# Reading a nanobody interface swap by swap: a DUF3368 target

The target is a DUF3368 domain-containing protein from Halochromatium glycolicum: MRRDAIVANTGPLIALDGIGQLGLLVRLFDRVLVPKTVAEELTAKQDSQATRLPNELVTVGPTTALDPLLTEMLDPGEAGVIHTALAERLLQVLIDERKGRKLARLYGLQVFGTARLLVEAKRGGLLASVTQSMEAMRSNGYWIDDKILDWAATVAGERT

The starting binder is a nanobody (VHH): QVQLQESGGGLVQPGGSLRLSCAASGSSISTSVVGWYRQAPGKQREPVAISFPGGDTIYAEPVKGRFTISRDNAQNKVYLQMNSLKPEDTAVYYCWLLDLRRRESSWGQGTQVTVSS

In silico complex, binder last:
């Protein structure tokens, strides 16, 4: 039914918050973890929208220093996501940026993107339209490639 | 109780070569992320070369084209071939393993590499 837990990156959180759909995460996953590095990025980018995460989203600080490999290759948020998933022995991460997704897969993690998250939400009856949600994210300034939108519309049954 | 034992360090002239070896016990390298880090005096430990299960590798920019990481899964050993060595490669080199099933990492005790004329 629900998946176990997921560690979420900054971009997807901003995108979901901007359309009022952060709640999808806690309906799809038993636990949603937000690394301290991601929480710091959220505060730096937009105080009015994401300065305080809902109680259902657990902020987790690094208990150990981030691996220099991760910090050399990735933004602090993405590095924190992968580090936290490994340290907390979790399998799933929510990352949209290509380099972070590739490295997460090399570490054996399951990688969700925002588009796939929305498709899963619709399949679970939690969301009426994937394409409407993604267009709203685009209108808020979130970058979504046309190919990703087309893929999501097709697999969600919202195209002919 | 993963144990990592490095060997192969030493003193070498600029332009020379060394091959580091790391014998692992307590975990199979075939299902682990393995690699080499180094630490020069007064600096933070930094990644040198990382090998992932399935064959993907990542090298630090200063060593690309000069260093090669490899595995011997049957003997549970990791190697670092270091060619065209420079004085800035001088450091203690540490073997590192992340057991992906247990999500636990381990460090060797390190082996000194000194590149000096």
């Amino acid at each position: 039914m629900r998946r176990d837990a997921i560690v979420a990156n900054t971009g997807p959180l901003i995108a979901l918050d901007g359309i009022g759909q952060l709640g999808l995460l806690v309906r799809l996953f038993d636990r949603v973890l937000v690394p301290k590095t991601v929480a710091e990025e959220l505060t730096a980018k937009q105080d009015s929208q994401a300065t305080r995460l809902p109680n259902e989203l657990v902020t987790v600080g690094p208990t150990t220093a981030l691996d220099p490999l991760l910090t050399e290759m990735l933004d602090p948020g993405e590095a924190g996501v992968i580090h936290t998933a490994l340290a907390e022995r979790l399998l799933q991460v929510l990352i949209d940026e290509r380099k972070g997704r590739k490295l997460a897969r090399l570490y054996g993690l399951q990688v969700f993107g925002t588009a796939r998250l929305l498709v899963e939400a619709k399949r679970g009856g939690l969301l009426a339209s994937v394409t409407q949600s993604m267009e709203a994210m685009r209108s808020n300034g979130y970058w979504i490639d046309d190919k990703i939108l087309d893929w999501a519309a097709t697999v969600a049954g919202e195209r002919t | 109780q993963v144990q990592l034992q490095e060997s192969g360090g030493g003193l070498v002239q600029p332009g020379g070569s060394l091959r580091l070896s790391c014998a692992a016990s307590g975990s199979s390298i075939s299902t682990s992320v393995v690699g080499w880090y180094r630490q020069a005096p007064g600096k933070q430990r930094e990644p040198v070369a990382i090998s992932f299960p399935g064959g993907d590798t990542i090298y630090a920019e200063p060593v690309k084209g000069r260093f090669t990481i490899s595995r011997d899964n049957a003997q549970n050993k990791v190697y670092l071939q270091m060619n065209s060595l420079k004085p800035e490669d001088t450091a203690v080199y540490y073997c590192w393993l992340l057991d992906l099933r247990r999500r636990e990492s381990s460090w060797g005790q390190g082996t000194q590499v000194t590149v000096s004329s």

The site is mostly helical. It offers the target's hydrophobic P68, L69, M73, L86, L106 and Y107, alongside its charged D67, E72 and R89. The nanobody meets it with framework residues and all three binding loops, CDR1 to CDR3.

Numbering runs sequentially along each chain and follows no antibody scheme. Each design makes one swap in the parent sequence, the best binder so far. All structures and binding effects here come from computation, not experiment.

## Design 1: F52Y

The binder's F52, in CDR2, rests against target L106 and Y107. What happens when its ring gains a hydroxyl?

Prediction: Binding is greatly reduced, and the model cannot place the nanobody reliably. One possible reason is that the hydroxyl would be buried among hydrophobic side chains without a hydrogen-bond partner.

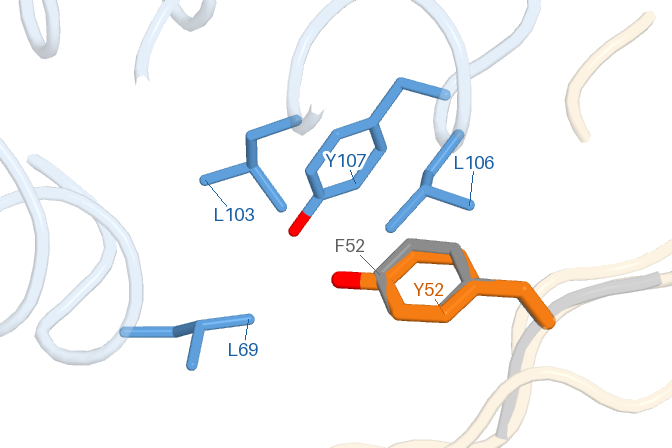
F52Y laid onto the parent's pose, with the old side chain gray, the new one orange, and target L69, L103, L106 and Y107 blue. Only one of the repeated predictions is pictured each time, with dashes for its possible hydrogen bonds; the text goes by what most predictions agree on, which may be fewer bonds.

## Design 2: L98Q

In the binder's CDR3, L98 touches target L86 and Y107. How does polar glutamine fare in its place?

Prediction: The swap reduces binding. Q98 hydrogen-bonds to target D67 and Y107, but the pose shifts. Binder Y37 trades its bond to target D67 for one to the L69 backbone, and binder P47 leaves target P68 and L69. The new contacts apparently do not repay what is lost.

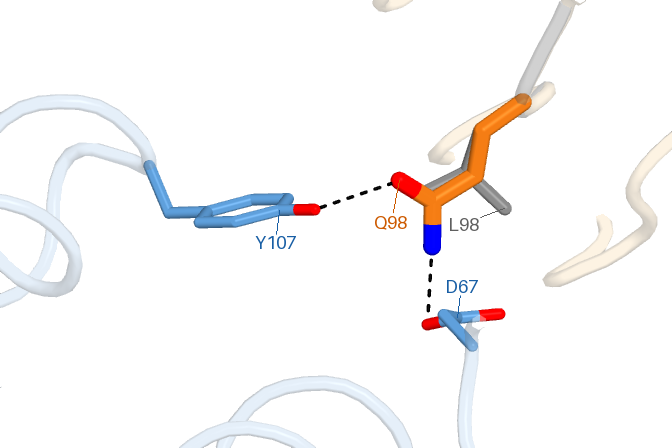
L98Q near target D67 and Y107, with the parent laid onto the new pose.

## Design 3: R102D

Binder R102, in CDR3, hydrogen-bonds through its backbone to target R89. Does reversing its charge matter?

Prediction: Binding is improved, and R102D joins the parent sequence. The backbone bond persists, so the gain may come from removing a positive charge near the target's positive R89.

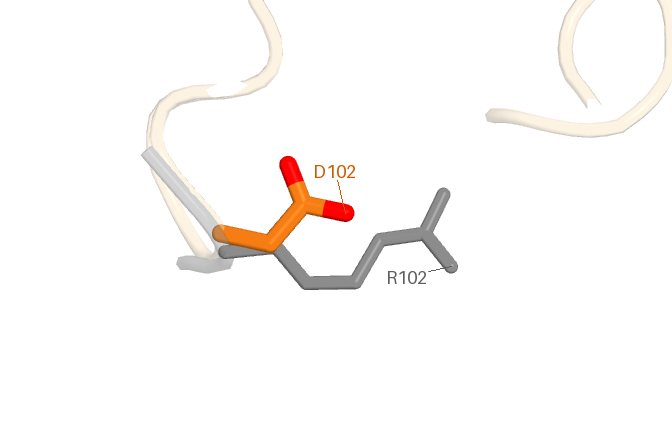
R102D, with no target residue near enough to be drawn.

## Design 4: W96Y

At the base of CDR3, binder W96 only grazes target D67. What does a smaller aromatic residue do here?

Prediction: Tyrosine improves binding, so the parent sequence now carries W96Y and R102D. Y96 makes similarly faint contact with target D67, which leaves the gain unexplained.

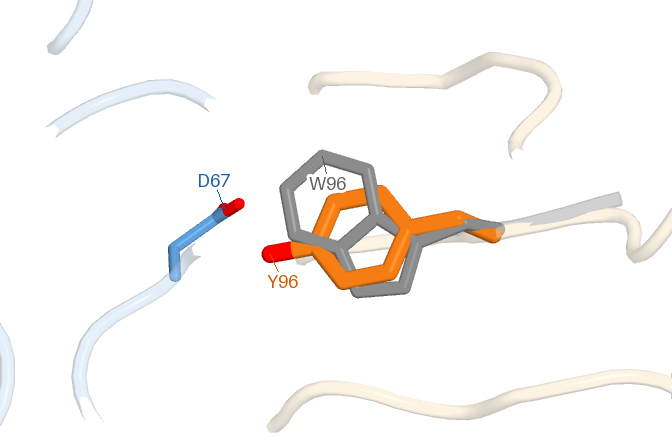
W96Y beside target D67.

## Design 5: R103S

The binder's R103, in CDR3, lies against target L86 and R89 and hydrogen-bonds to the target backbone at A85 and L90. Can serine stand in?

Prediction: Binding is reduced. S103 bonds to the backbone of target L86 but gives up the arginine's other contacts, probably because it is too short to reach them.

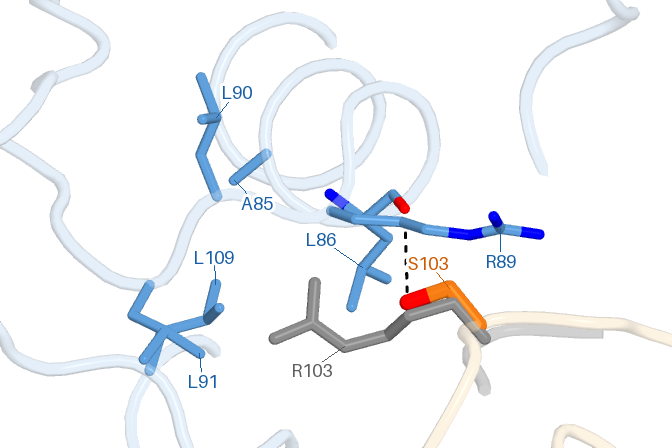
R103S among target A85, L86, R89, L90, L91 and L109.

## Design 6: D56W

Binder D56, in CDR2, contacts target L106. What follows when a large indole ring replaces this small acid?

Prediction: This design shows reduced binding, although W56 touches target K102 as well as L106. The contacts do not explain the loss; perhaps this position prefers a polar side chain.

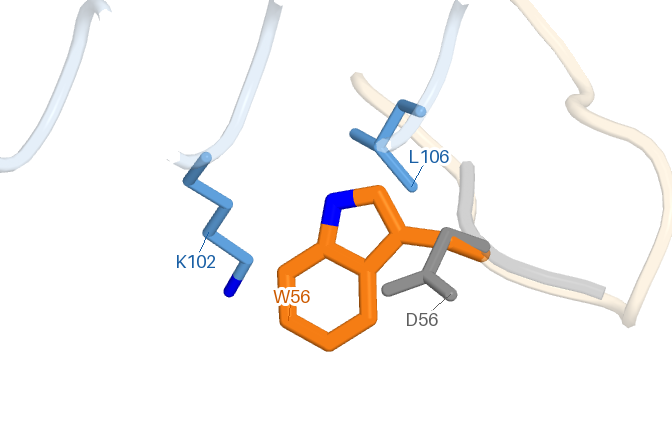
D56W with target K102 and L106.

## Design 7: D102Y

The parent's D102 holds target R89 by a backbone hydrogen bond. How does uncharged, aromatic tyrosine compare?

Prediction: Binding is essentially unchanged, and the parent keeps D102. Y102 makes the same bond, which suggests that a negative charge is not required here.

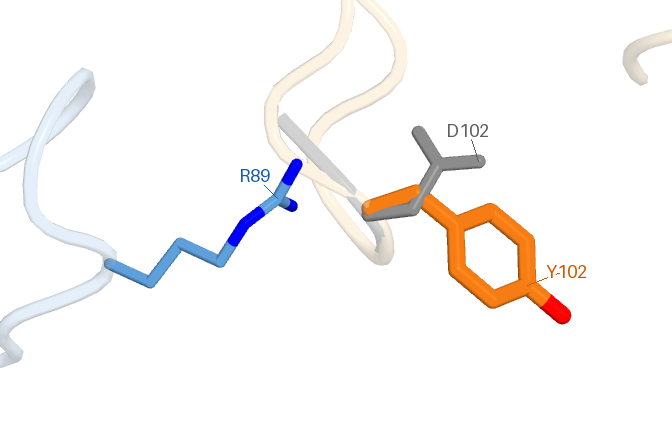
D102Y next to target R89.

## Design 8: D102L

Leucine now replaces binder D102, whose backbone bonds to target R89. Does a wholly nonpolar side chain make a difference?

Prediction: Binding stays about the same. The bond survives, as one would expect when the main chain supplies it.

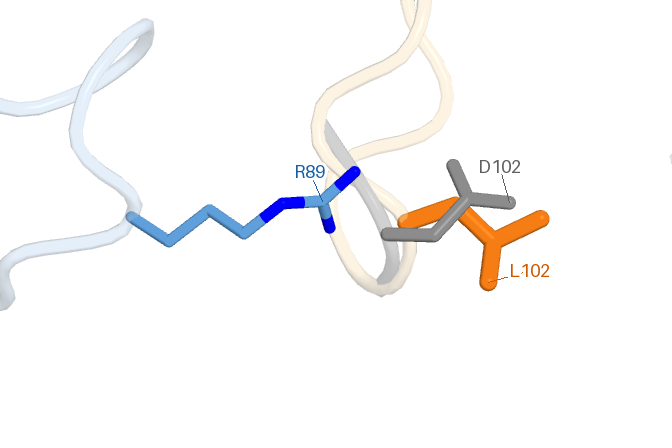
D102L next to target R89.

## Design 9: D102M

What if long, flexible methionine takes over from binder D102 at its backbone contact with target R89?

Prediction: There is no appreciable change in binding. M102 retains the bond, and its side chain seems to contribute little.

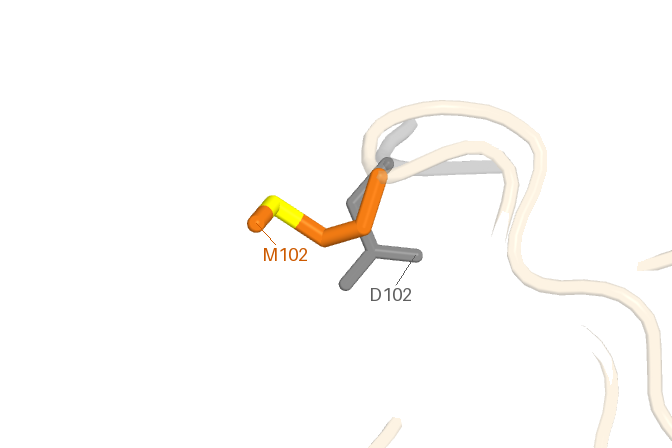
D102M, with no target residue within drawing range.

## Design 10: V33G

In CDR1, binder V33 sits against target Y107. What is the effect of removing this small side chain?

Prediction: Binding is sharply reduced. G33 has no lasting contact with the target, and binder R103 stops packing against target R89. Glycine probably leaves a gap beside the tyrosine ring and may also loosen the loop.

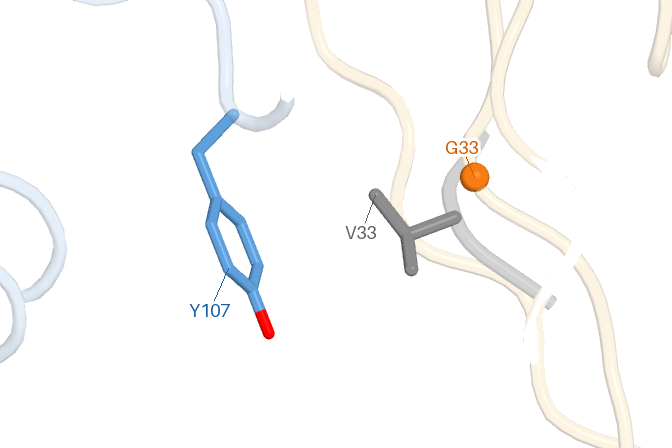
V33G beside target Y107.

## Design 11: L100W

Binder L100, in CDR3, also leans on target Y107. How does a larger hydrophobic residue suit this spot?

Prediction: Tryptophan greatly reduces binding. W100 hardly reaches target Y107, while binder R103 exchanges its bonds to the target backbone at A85 and L90 for one at Y107. The bulky ring likely fits poorly and rearranges CDR3.

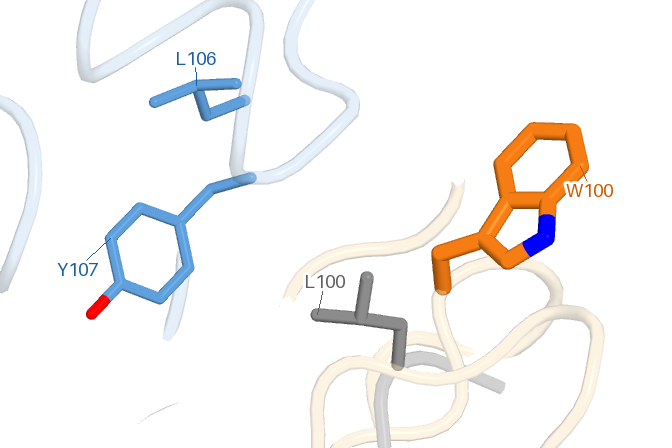
L100W with target L106 and Y107.

## Design 12: F52G

The ring of binder F52 covers target L106 and Y107. How does the interface respond to glycine there?

Prediction: A large reduction in binding follows. G52 merely brushes target L106. Binder V33 and I50 gain contact with that leucine, and binder I58 with target L103, but these seem to be poor substitutes for the ring.

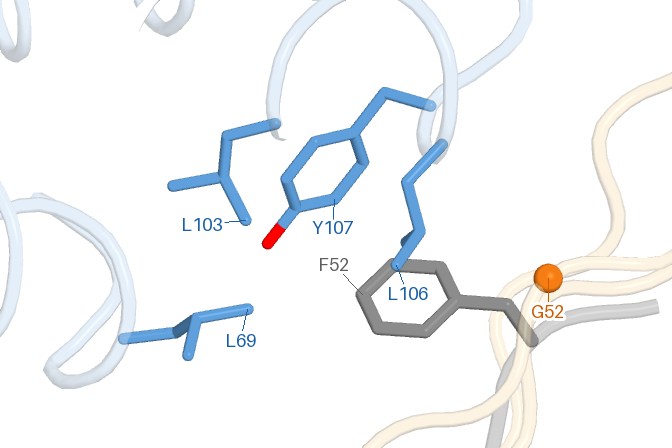
F52G with target L69, L103, L106 and Y107.

## Design 13: D102E

Glutamate keeps the charge of binder D102, the backbone partner of target R89, and adds a carbon. Does the extra reach count?

Prediction: Binding is effectively unchanged. E102 shows the same backbone bond and forms no salt bridge with the target.

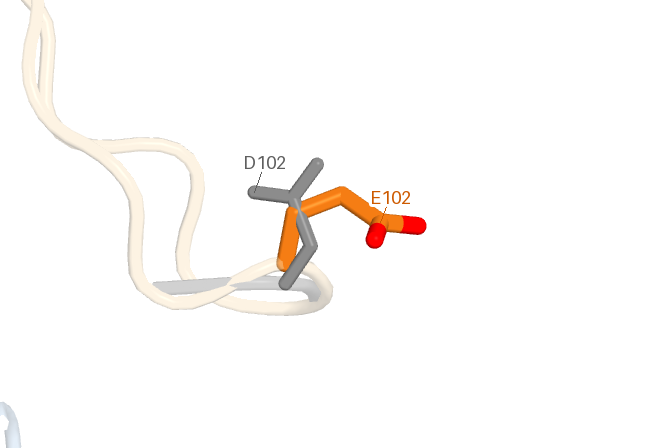
D102E, with no target residue close enough to appear.

## Design 14: L100S

Here binder L100, which presses on target Y107, becomes small, polar serine. What is the result?

Prediction: Binding is reduced. S100 makes no stable target contact, and binder R103 loses its bond to the backbone of target A85. Together with L100W, this suggests that leucine has the size to meet the tyrosine while keeping CDR3 in place.

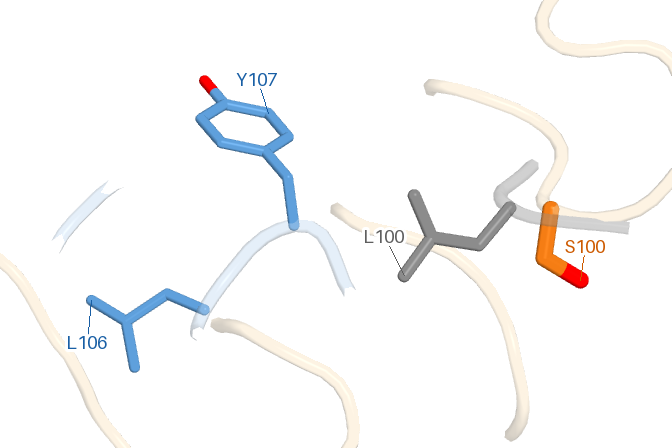
L100S with target L106 and Y107.

## Design 15: E104S

The binder's E104, in CDR3, forms a salt bridge with target R89. What happens with neutral serine?

Prediction: The swap leaves binding about where it was, and the parent keeps E104. S104 has no persistent target contact. The bridge may be worth little because water competes for both charges.

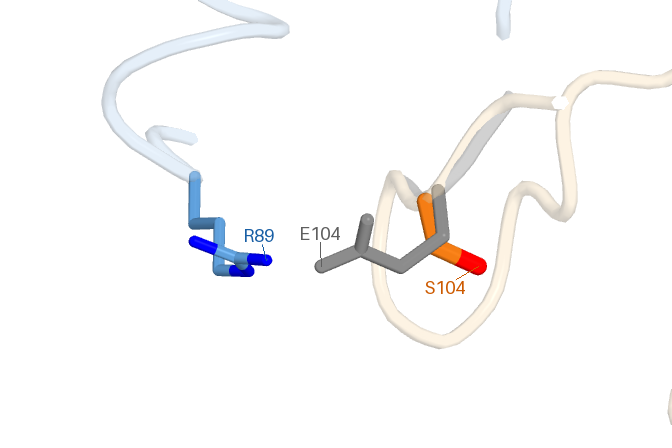
E104S near target R89.

## Design 16: L98T

In the current parent sequence, binder L98 touches target Y107. Can shorter, branched threonine fill the role?

Prediction: Threonine reduces binding and does not stay in contact with the target. Since glutamine also falls short, the position probably needs leucine's nonpolar reach.

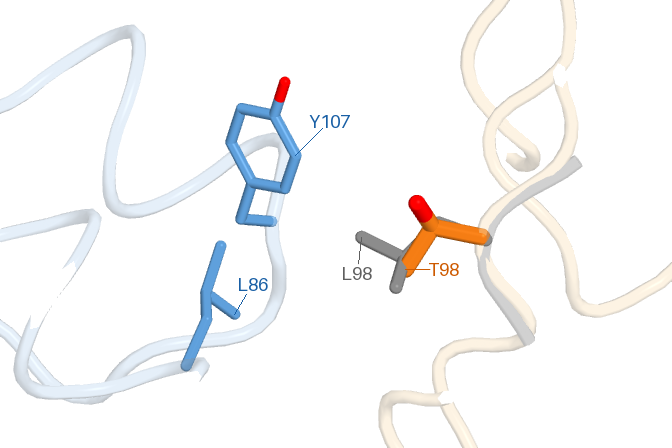
L98T with target L86 and Y107.

## Design 17: D56L

Binder D56 lies against target L106. What comes of pairing that leucine with another?

Prediction: Binding is greatly reduced, and no dependable pose emerges, so there are no contacts to interpret. With tryptophan also disfavored, aspartate may be supporting the shape or solvation of CDR2.

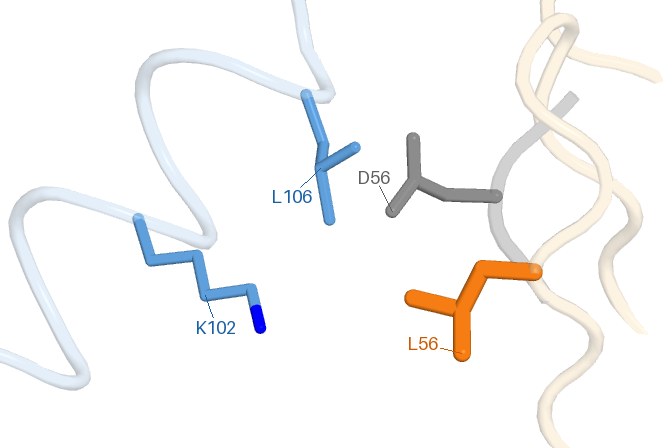
D56L with target K102 and L106.

## The final design

The best design carries W96Y and R102D, and its predicted binding is greatly improved over the start, with a confidently modelled interface.

Its sequence is: QVQLQESGGGLVQPGGSLRLSCAASGSSISTSVVGWYRQAPGKQREPVAISFPGGDTIYAEPVKGRFTISRDNAQNKVYLQMNSLKPEDTAVYYCYLLDLRDRESSWGQGTQVTVSS

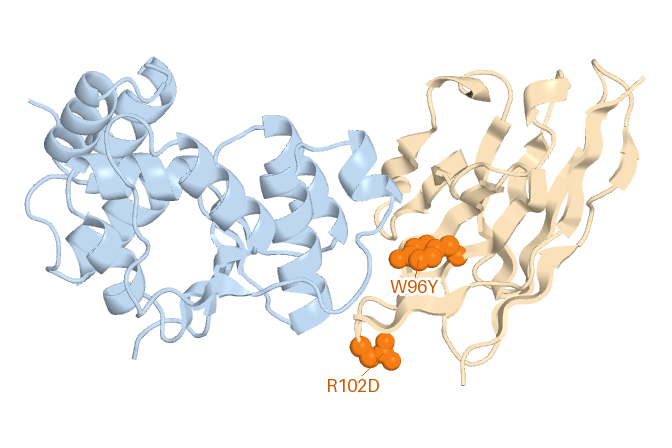
The final complex, with the target pale blue, the binder pale orange, and the side chains changed by W96Y and R102D as orange spheres.

## What this target wants from a binder

The predictions favor closely fitted hydrophobic side chains around target L106 and Y107, supplied by binder V33, F52, L98 and L100. They also favor arginine at binder position 103, long enough to lie along target L86 and R89 and bond to the nearby backbone. Framework Y37, P47, I50 and I58 cover the target stretch from D67 to M73, though no swap tests them.

Elsewhere on the binder, tyrosine is preferred to tryptophan at 96, and aspartate to leucine or tryptophan at 56. Position 102 accepts every acidic or neutral residue tried, and the salt bridge from E104 appears dispensable.

The predictions argue against arginine at 102, against shrinking the hydrophobic contact residues or making them polar, and against extra bulk at 100. A new hydrogen bond or a larger side chain is best judged by what happens to the rest of the interface.